User: Which surface does this antibody Fv cover on its target, an RNA-binding S4 domain-containing protein from a Bacillota bacterium?

Target: MTERVTEVKITTDSIALDQFLKWARVVPSGGMAKQLIQAGQVLVNGRCETKRSRRLTVGDEVEVRGLGRFYLGK

Starting design: VH: QVQLVQSGAEVKKPGASVKLSCKASGFIPANLVISWVRQAPGQGLEWMGEILLSKGITNYAQKFQGRVTITADTSTSTAYMELSSLRSEDTAVYYCARLIAKEDEGGGNTATSYFDSWGQGTLVTVSS VL: DIQMTQSPSSLSASVGDKVTITCHASQGIDNYLAWYQQKPGKAPKPLIYAASNLQSGVPSRFSGGGSGADYTLTISSLQPEDFATYYCQQSYDDPLTFGQGTKVEIK

A model of the two together, with the target as the first chain:
Amino acid sequence: MTERVTEVKITTDSIALDQFLKWARVVPSGGMAKQLIQAGQVLVNGRCETKRSRRLTVGDEVEVRGLGRFYLGK
Amino acid sequence: QVQLVQSGAEVKKPGASVKLSCKASGFIPANLVISWVRQAPGQGLEWMGEILLSKGITNYAQKFQGRVTITADTSTSTAYMELSSLRSEDTAVYYCARLIAKEDEGGGNTATSYFDSWGQGTLVTVSS
Amino acid sequence: DIQMTQSPSSLSASVGDKVTITCHASQGIDNYLAWYQQKPGKAPKPLIYAASNLQSGVPSRFSGGGSGADYTLTISSLQPEDFATYYCQQSYDDPLTFGQGTKVEIK
Repeated sequence: MTERVTEVKITTDSIALDQFLKWARVVPSGGMAKQLIQAGQVLVNGRCETKRSRRLTVGDEVEVRGLGRFYLGK
Repeated sequence: QVQLVQSGAEVKKPGASVKLSCKASGFIPANLVISWVRQAPGQGLEWMGEILLSKGITNYAQKFQGRVTITADTSTSTAYMELSSLRSEDTAVYYCARLIAKEDEGGGNTATSYFDSWGQGTLVTVSS
Repeated sequence: DIQMTQSPSSLSASVGDKVTITCHASQGIDNYLAWYQQKPGKAPKPLIYAASNLQSGVPSRFSGGGSGADYTLTISSLQPEDFATYYCQQSYDDPLTFGQGTKVEIK
């Protein structure tokens, strides 16, 4: 059941990838978010992203292997 | 709710290593993060590092980088912490604790993190 | 690292007293603050998260406040079971750090 896409609403125009993972409760800390991203576990719009500061906006999709798929909404 | 049960007390000589365990039970979420926090006698709490149990991905406090190794066995839902090159100042109670994030009711893109469940603690005594 | 400084380091109080403990962060932490209670020989127990939200099962005599870099834990009417050491903890930035503790003792 990890293939379901979860909508996560953001209240700003954009959010950094590591902040998003904490906001969506994918992981409970920014340090763990950093490690997860740098280990190649995170896809943004279907492509692996290793830069924790990657800016995300409404309409972007984030997939974290084994932890879920997320769609940014407002 | 997650329950955390730790291994028993250890007595070590300087220069040795110690490996402690922390078994999680109850409802184990896929994003379970276990931290290790120590407390020297009469002192405060010191965060050492953390592990995302399902993936074995770790994050260490700089102070302990190179001396601490945190690992996991997902089949038993157990985290381990090994501290090497022990010194007398490493004498402490070592806790494992679950880190969670919760949304602040005030809005915005904020989620605060805290330790909602703690193991019972493991005393490690380093003496010559 | 964000340094967390609690005041006072210790205090003596009687049952029924109002107790206020402060926690000062070396920079603003935007309510990324939790409070813990610890009794001798026991693990810490969460009381407050996000500066002001009570953890489930925590009595309503506990409250948290503050903003920016300065936060408070208040016990409105101290009970015998409240004699313990209290710690604040920030989660604004890595590494997670704790205050040095405030010991509340019986007068």

Advisor: It covers the end of one helix, around target Lys22 and Trp23, the loop from Arg25 to Ser29, and the next helix, from Gly31 to Leu36, with Gln41 and Arg65 to Leu67 alongside. Numbering is sequential along each chain rather than following an antibody scheme. All structures and outcomes here are computed, with no affinity measured. Each variant is compared with the best design so far, and its mutations carry forward only if it comes out ahead.

User: What does glutamate in place of heavy-chain Lys55 do?

Advisor: It runs about level with the starting design in silico. Lysine, in CDR-H2, lies against target Leu36, Gln41 and Leu67 and hydrogen-bonds to Gln41 and the Arg65 backbone. Glutamate keeps only the Gln41 bond, while heavy-chain Leu52 picks up Leu36. The positive charge seems dispensable.

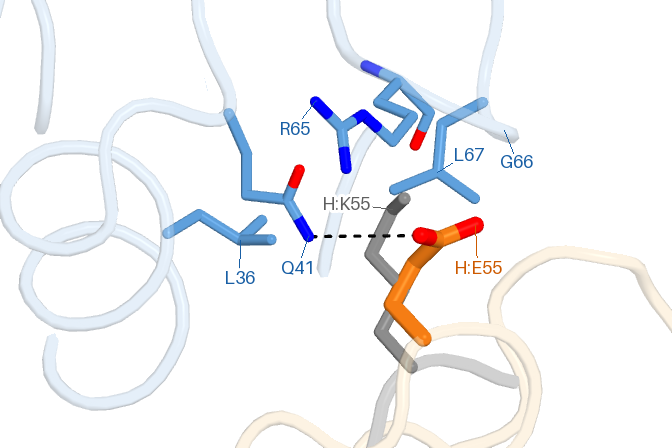
Glutamate in place of heavy-chain Lys55 near target Leu36, Gln41 and Leu67, with the old side chain gray, the new orange and the target blue. In every panel, a dashed line is a polar contact in that particular model; a bond that most other predictions lack is treated as absent in the text.

User: And arginine in place of heavy-chain Lys55?

Advisor: This variant underperforms in silico. Arginine preserves the charge but retains only the bond to target Gln41. Glutamate gives up the same contacts without penalty, so those losses alone don't explain the result.

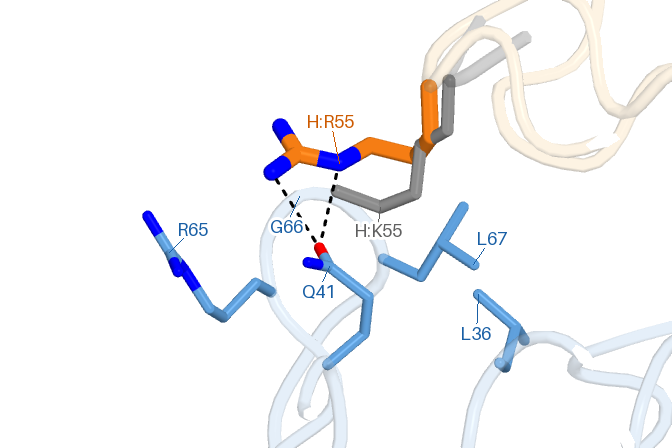
Arginine in place of heavy-chain Lys55, near target Leu36, Gln41 and Leu67.

User: How about arginine in place of heavy-chain Thr110?

Advisor: It outperforms the starting design in silico and becomes the best design so far. Both side chains at this CDR-H3 position only graze target Trp23, so the contacts leave the gain unexplained.

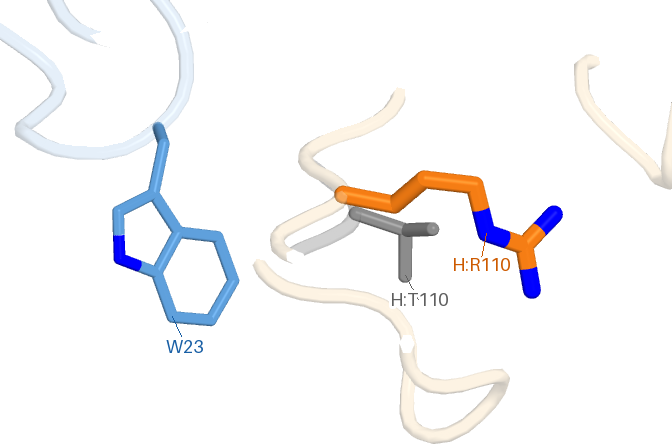
Arginine in place of heavy-chain Thr110, beside target Trp23.

User: What about leucine in place of heavy-chain Lys55, with proline in place of heavy-chain Asp104?

Advisor: The pair outperforms in silico, and both mutations carry forward. Leucine gives up lysine's bonds and just brushes target Leu36, Gln41 and Arg65. Position 104 has no lasting contact before or after, though heavy-chain Ala101 now reaches target Arg25. Proline may restrain CDR-H3, but neither mutation can be credited alone.

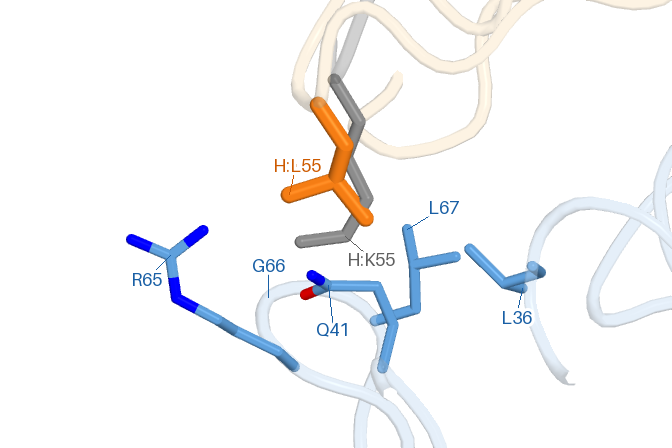
Leucine in place of heavy-chain Lys55, near target Leu36, Gln41 and Arg65.

User: Now take phenylalanine in place of heavy-chain Ala101, glycine in place of heavy-chain Lys102, and phenylalanine in place of light-chain Tyr32.

Advisor: Together they outperform in silico, and all three are kept. Alanine meets only target Arg25 and Pro28, whereas the ring also covers Lys22 and Val27. Gly102 bonds through its backbone to Arg25, where lysine had no stable contact. Light-chain position 32 still skims target Lys22. A ring plausibly suits these nonpolar residues and the carbon stems of lysine and arginine, though the credit is shared.

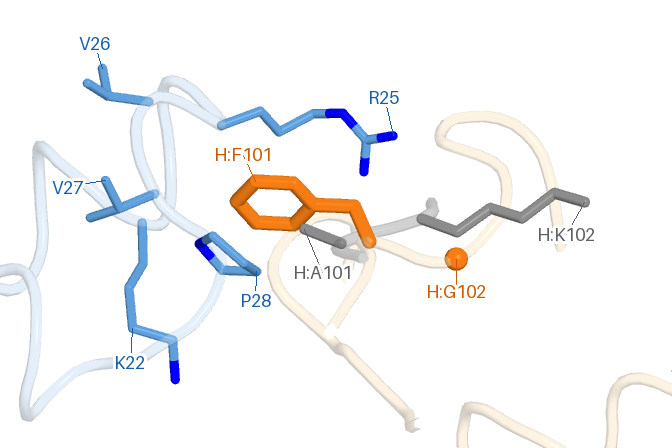
Phenylalanine in place of heavy-chain Ala101 and glycine in place of Lys102, with target Lys22 and Arg25 to Pro28.

User: What comes of leucine in place of heavy-chain Pro104 and threonine in place of light-chain Ser91?

Advisor: The variant underperforms in silico. Leucine adds target Trp23 to the Arg25 contact that proline has by now, but threonine loses serine's backbone bond to target Lys22. Heavy-chain Arg110 also loses bonds it has formed with target Trp23 and Arg25, which may outweigh the extra packing.

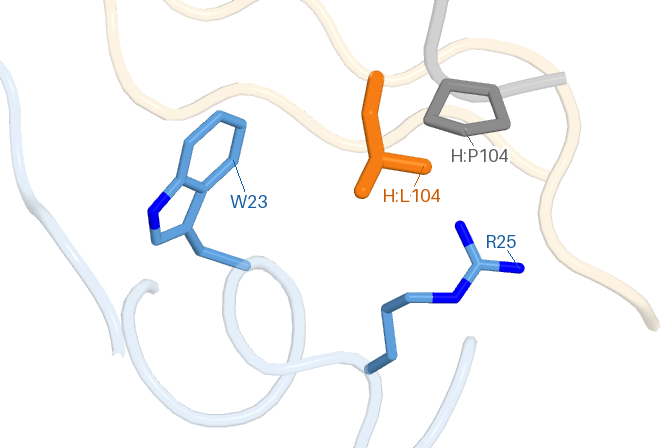
Leucine in place of heavy-chain Pro104 near target Trp23 and Arg25, with the old binder overlaid on the new pose.

User: And arginine in place of heavy-chain Asn59?

Advisor: In silico, it underperforms by a wide margin. Asparagine rests against target Gly31 and Gln35 and hydrogen-bonds to Gln35. Arginine adds contact with Met32 but loses that bond. A long, positive side chain probably fits poorly against this helix, which carries Lys34.

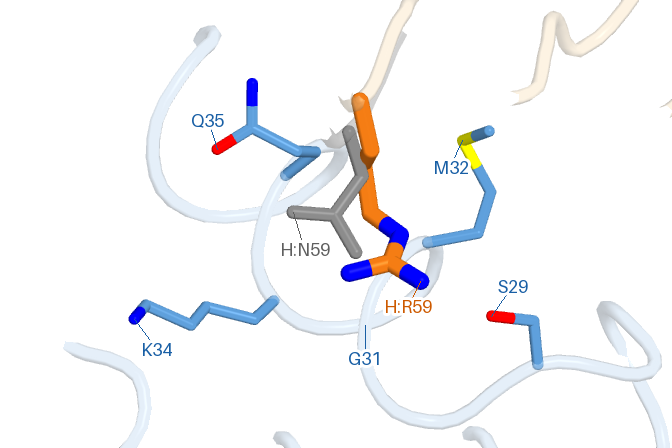
Arginine in place of heavy-chain Asn59, with target Gly31, Met32, Lys34 and Gln35.

User: What does lysine in place of light-chain Asp94 do?

Advisor: It underperforms heavily in silico. The CDR-L3 aspartate sits against target Gly31 and forms a salt bridge with Lys34. Lysine loses both and brings two positive charges together, so attraction likely turns into repulsion.

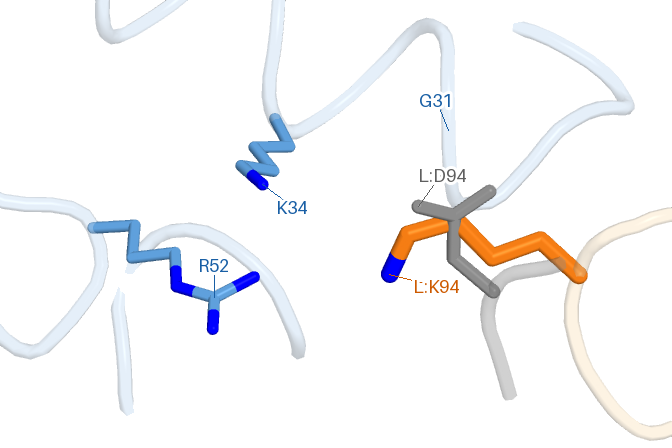
Lysine in place of light-chain Asp94, with target Gly31, Lys34 and Arg52.

User: How does tyrosine in place of heavy-chain Ile100 fare?

Advisor: This one also underperforms badly in silico. Isoleucine hardly reaches target Pro28, and tyrosine makes no lasting contact. Heavy-chain Leu52 loses target Val27 and Leu36, which suggests an indirect effect on how the loops sit.

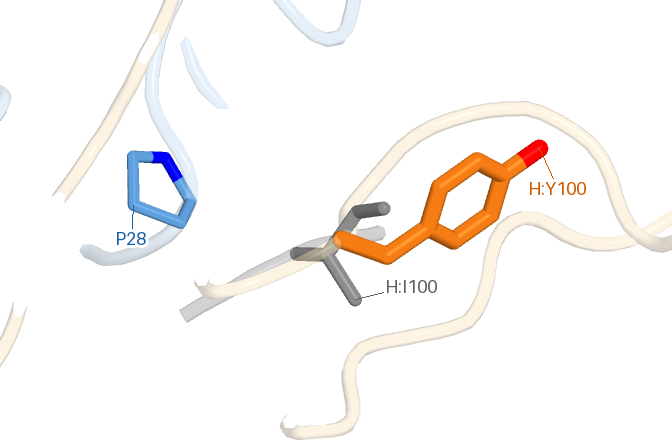
Tyrosine in place of heavy-chain Ile100, near target Pro28.

User: Suppose the heavy chain has alanine in place of Phe101, lysine in place of Gly102 and aspartate in place of Pro104.

Advisor: Restoring these starting residues makes the design underperform sharply in silico. Alanine keeps only target Pro28, lysine loses the backbone bond to Arg25, and aspartate loses proline's packing there. This supports the three positions as a group, without separating them.

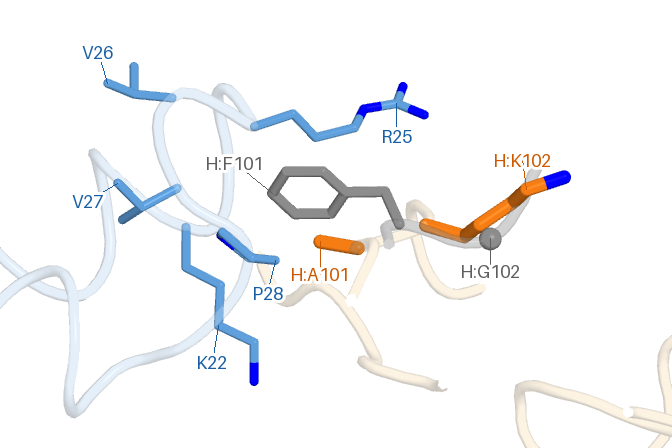
Alanine in place of heavy-chain Phe101 and lysine in place of Gly102, with target Lys22 and Arg25 to Pro28.

User: What about leucine in place of heavy-chain Ile100 and serine in place of heavy-chain Gly102?

Advisor: The pair underperforms by a large margin in silico. Leucine loses the faint contact with target Pro28, and serine the backbone bond to Arg25. Glycine may allow a backbone shape that serine and lysine resist, though neither is tried alone.

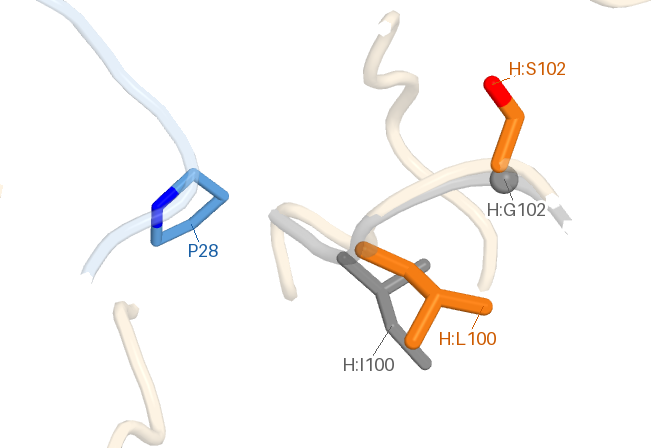
Leucine in place of heavy-chain Ile100 and serine in place of Gly102, near target Pro28.

User: Consider three heavy-chain mutations: glycine in place of Asn109, serine in place of Arg110 and phenylalanine in place of Ser113.

Advisor: They underperform severely in silico. Position 109 gives up only a glancing contact with target Trp23, but position 110 loses its bonds and packing with Trp23 and Arg25. Phe113 covers target Arg25, Val27 and Pro28, yet cannot make serine's bond to the Pro28 backbone. The added bulk apparently fails to compensate.

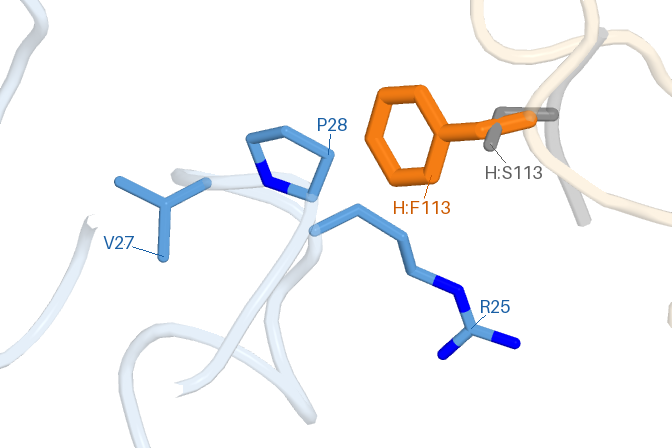
Phenylalanine in place of heavy-chain Ser113 near target Arg25, Val27 and Pro28, with the old binder overlaid on the new pose.

User: And methionine in place of heavy-chain Ile51, with tyrosine in place of heavy-chain Phe101?

Advisor: In silico, this variant underperforms greatly. Position 51 grazes target Met32 either way. Tyrosine adds bonds to the backbones of target Lys22 and Val27 but stops packing against Lys22, and heavy-chain Gly102 and Pro104 lose target Arg25. The hydroxyl may shift the loop, or methionine may be responsible.

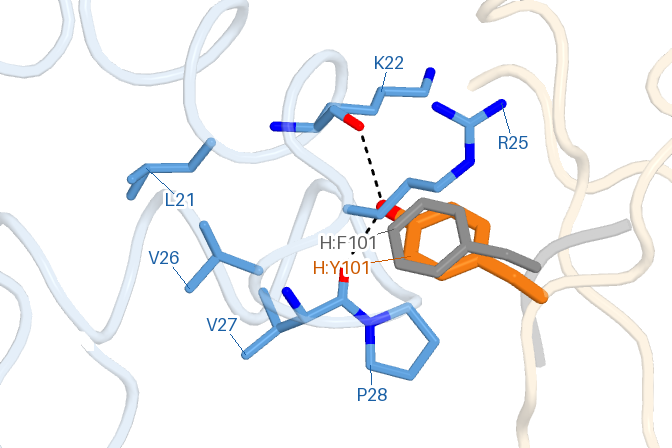
Tyrosine in place of heavy-chain Phe101, with target Lys22 and Arg25 to Pro28.

User: What if the heavy chain takes alanine in place of Thr58, serine in place of Phe101 and isoleucine in place of Arg110?

Advisor: The combination underperforms in silico. Position 58 stays marginal, near target Gln35. Serine keeps only Arg25 of the ring's partners, and isoleucine loses arginine's hold on Trp23 and Arg25. Thinner coverage of the target loop is a plausible cause.

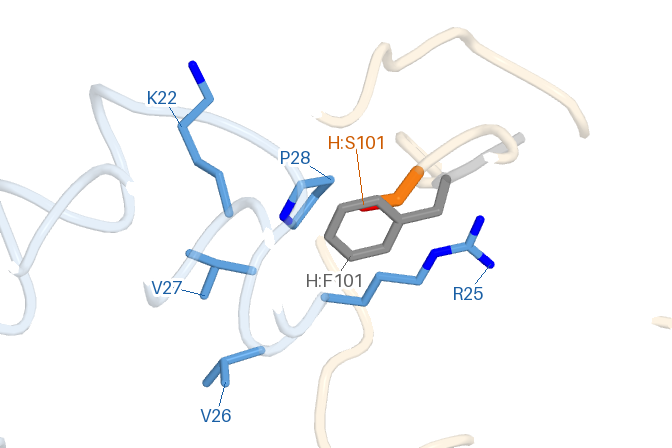
Serine in place of heavy-chain Phe101, with target Lys22 and Arg25 to Pro28.

User: What does valine in place of heavy-chain Ile51 do?

Advisor: It roughly ties with the best design so far in silico, so isoleucine stays. Both are branched, nonpolar residues that only skim target Met32, and trimming one carbon seems to matter little.

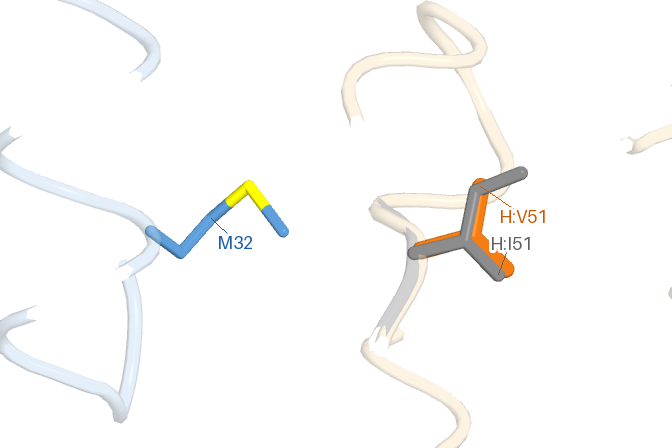
Valine in place of heavy-chain Ile51, near target Met32.

User: How about tyrosine in place of heavy-chain Asn109 and glutamate in place of light-chain Tyr92?

Advisor: These underperform markedly in silico. Tyr109 loses asparagine's slight contact with target Trp23, while Glu92 turns a glancing contact with target Lys22 into a bond through its own backbone. The binder also shifts position, and heavy-chain Leu52 loses target Val27 and Leu36, perhaps costing more than the bond gains.

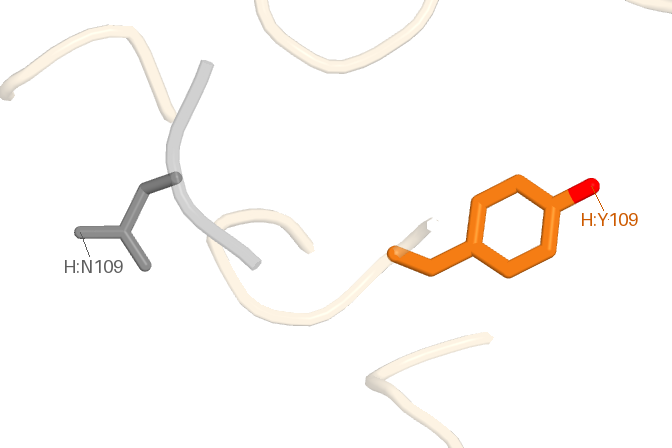
Tyrosine in place of heavy-chain Asn109, with the old binder overlaid on the new pose and no target residue close enough to draw.

User: Take methionine in place of heavy-chain Ala30, tyrosine in place of heavy-chain Leu52 and arginine in place of light-chain Tyr92.

Advisor: The result underperforms in silico. Positions 30 and 92 remain peripheral, near target Leu67 and Lys22 respectively. Tyr52 keeps target Val27 and Met32 but trades Leu36 for Leu67. Leucine may fit this nonpolar patch better, though any of the mutations could contribute.

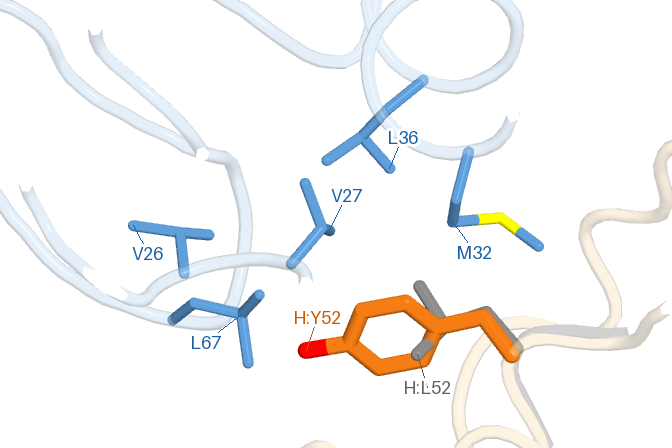
Tyrosine in place of heavy-chain Leu52, with target Val27, Met32, Leu36 and Leu67.

User: And methionine in place of heavy-chain Asn59, leucine in place of heavy-chain Phe101 and glutamine in place of light-chain Phe32?

Advisor: This variant underperforms substantially in silico. Methionine keeps target Gly31 but loses Gln35, including the hydrogen bond. Leucine gains a backbone bond to target Arg25 but no longer reaches Val27, and position 32 still just brushes Lys22. Losing Gln35 and Val27 may both matter.

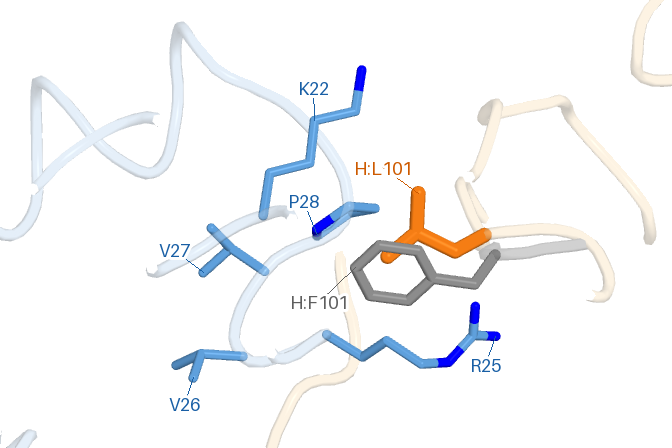
Leucine in place of heavy-chain Phe101, with target Lys22 and Arg25 to Pro28.

User: Which design is best overall?

Advisor: The one with heavy-chain Leu55, Phe101, Gly102, Pro104 and Arg110, plus light-chain Phe32. It far outperforms the starting design in silico, and its interface is predicted with confidence.

Final design: VH: QVQLVQSGAEVKKPGASVKLSCKASGFIPANLVISWVRQAPGQGLEWMGEILLSLGITNYAQKFQGRVTITADTSTSTAYMELSSLRSEDTAVYYCARLIFGEPEGGGNRATSYFDSWGQGTLVTVSS VL: DIQMTQSPSSLSASVGDKVTITCHASQGIDNFLAWYQQKPGKAPKPLIYAASNLQSGVPSRFSGGGSGADYTLTISSLQPEDFATYYCQQSYDDPLTFGQGTKVEIK

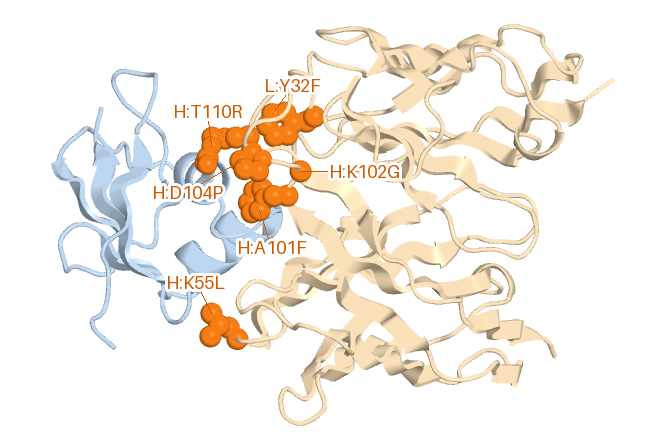
The final complex, with the target pale blue, the binder pale orange and side chains that differ from the start as orange spheres.

User: So what does this target want from a binder?

Advisor: The predictions favor close coverage of target Lys22 to Pro28 by heavy-chain CDR-H3: phenylalanine at 101, glycine at 102 and proline at 104, supported as a group. Arg110 helps on its own and ends up bonding to target Trp23 and Arg25, despite sharing Arg25's charge. Small, polar Ser113 bonds to the target Pro28 backbone, and light-chain Ser91 to target Lys22.

Toward the next helix, they favor nonpolar heavy-chain Leu52 against target Val27, Met32 and Leu36, a compact amide at heavy-chain 59 for target Gln35, and an acid at light-chain 94 opposite target Lys34. Heavy-chain Glu50 bonds to target Ser29 in both the starting and final designs, though it is never varied.

They disfavor lysine at light-chain 94, arginine at heavy-chain 55 or 59, and tyrosine at heavy-chain 100, where even a residue with little target contact matters. Extra bulk or a new hydrogen bond tends not to pay when the existing contacts around the target loop are lost.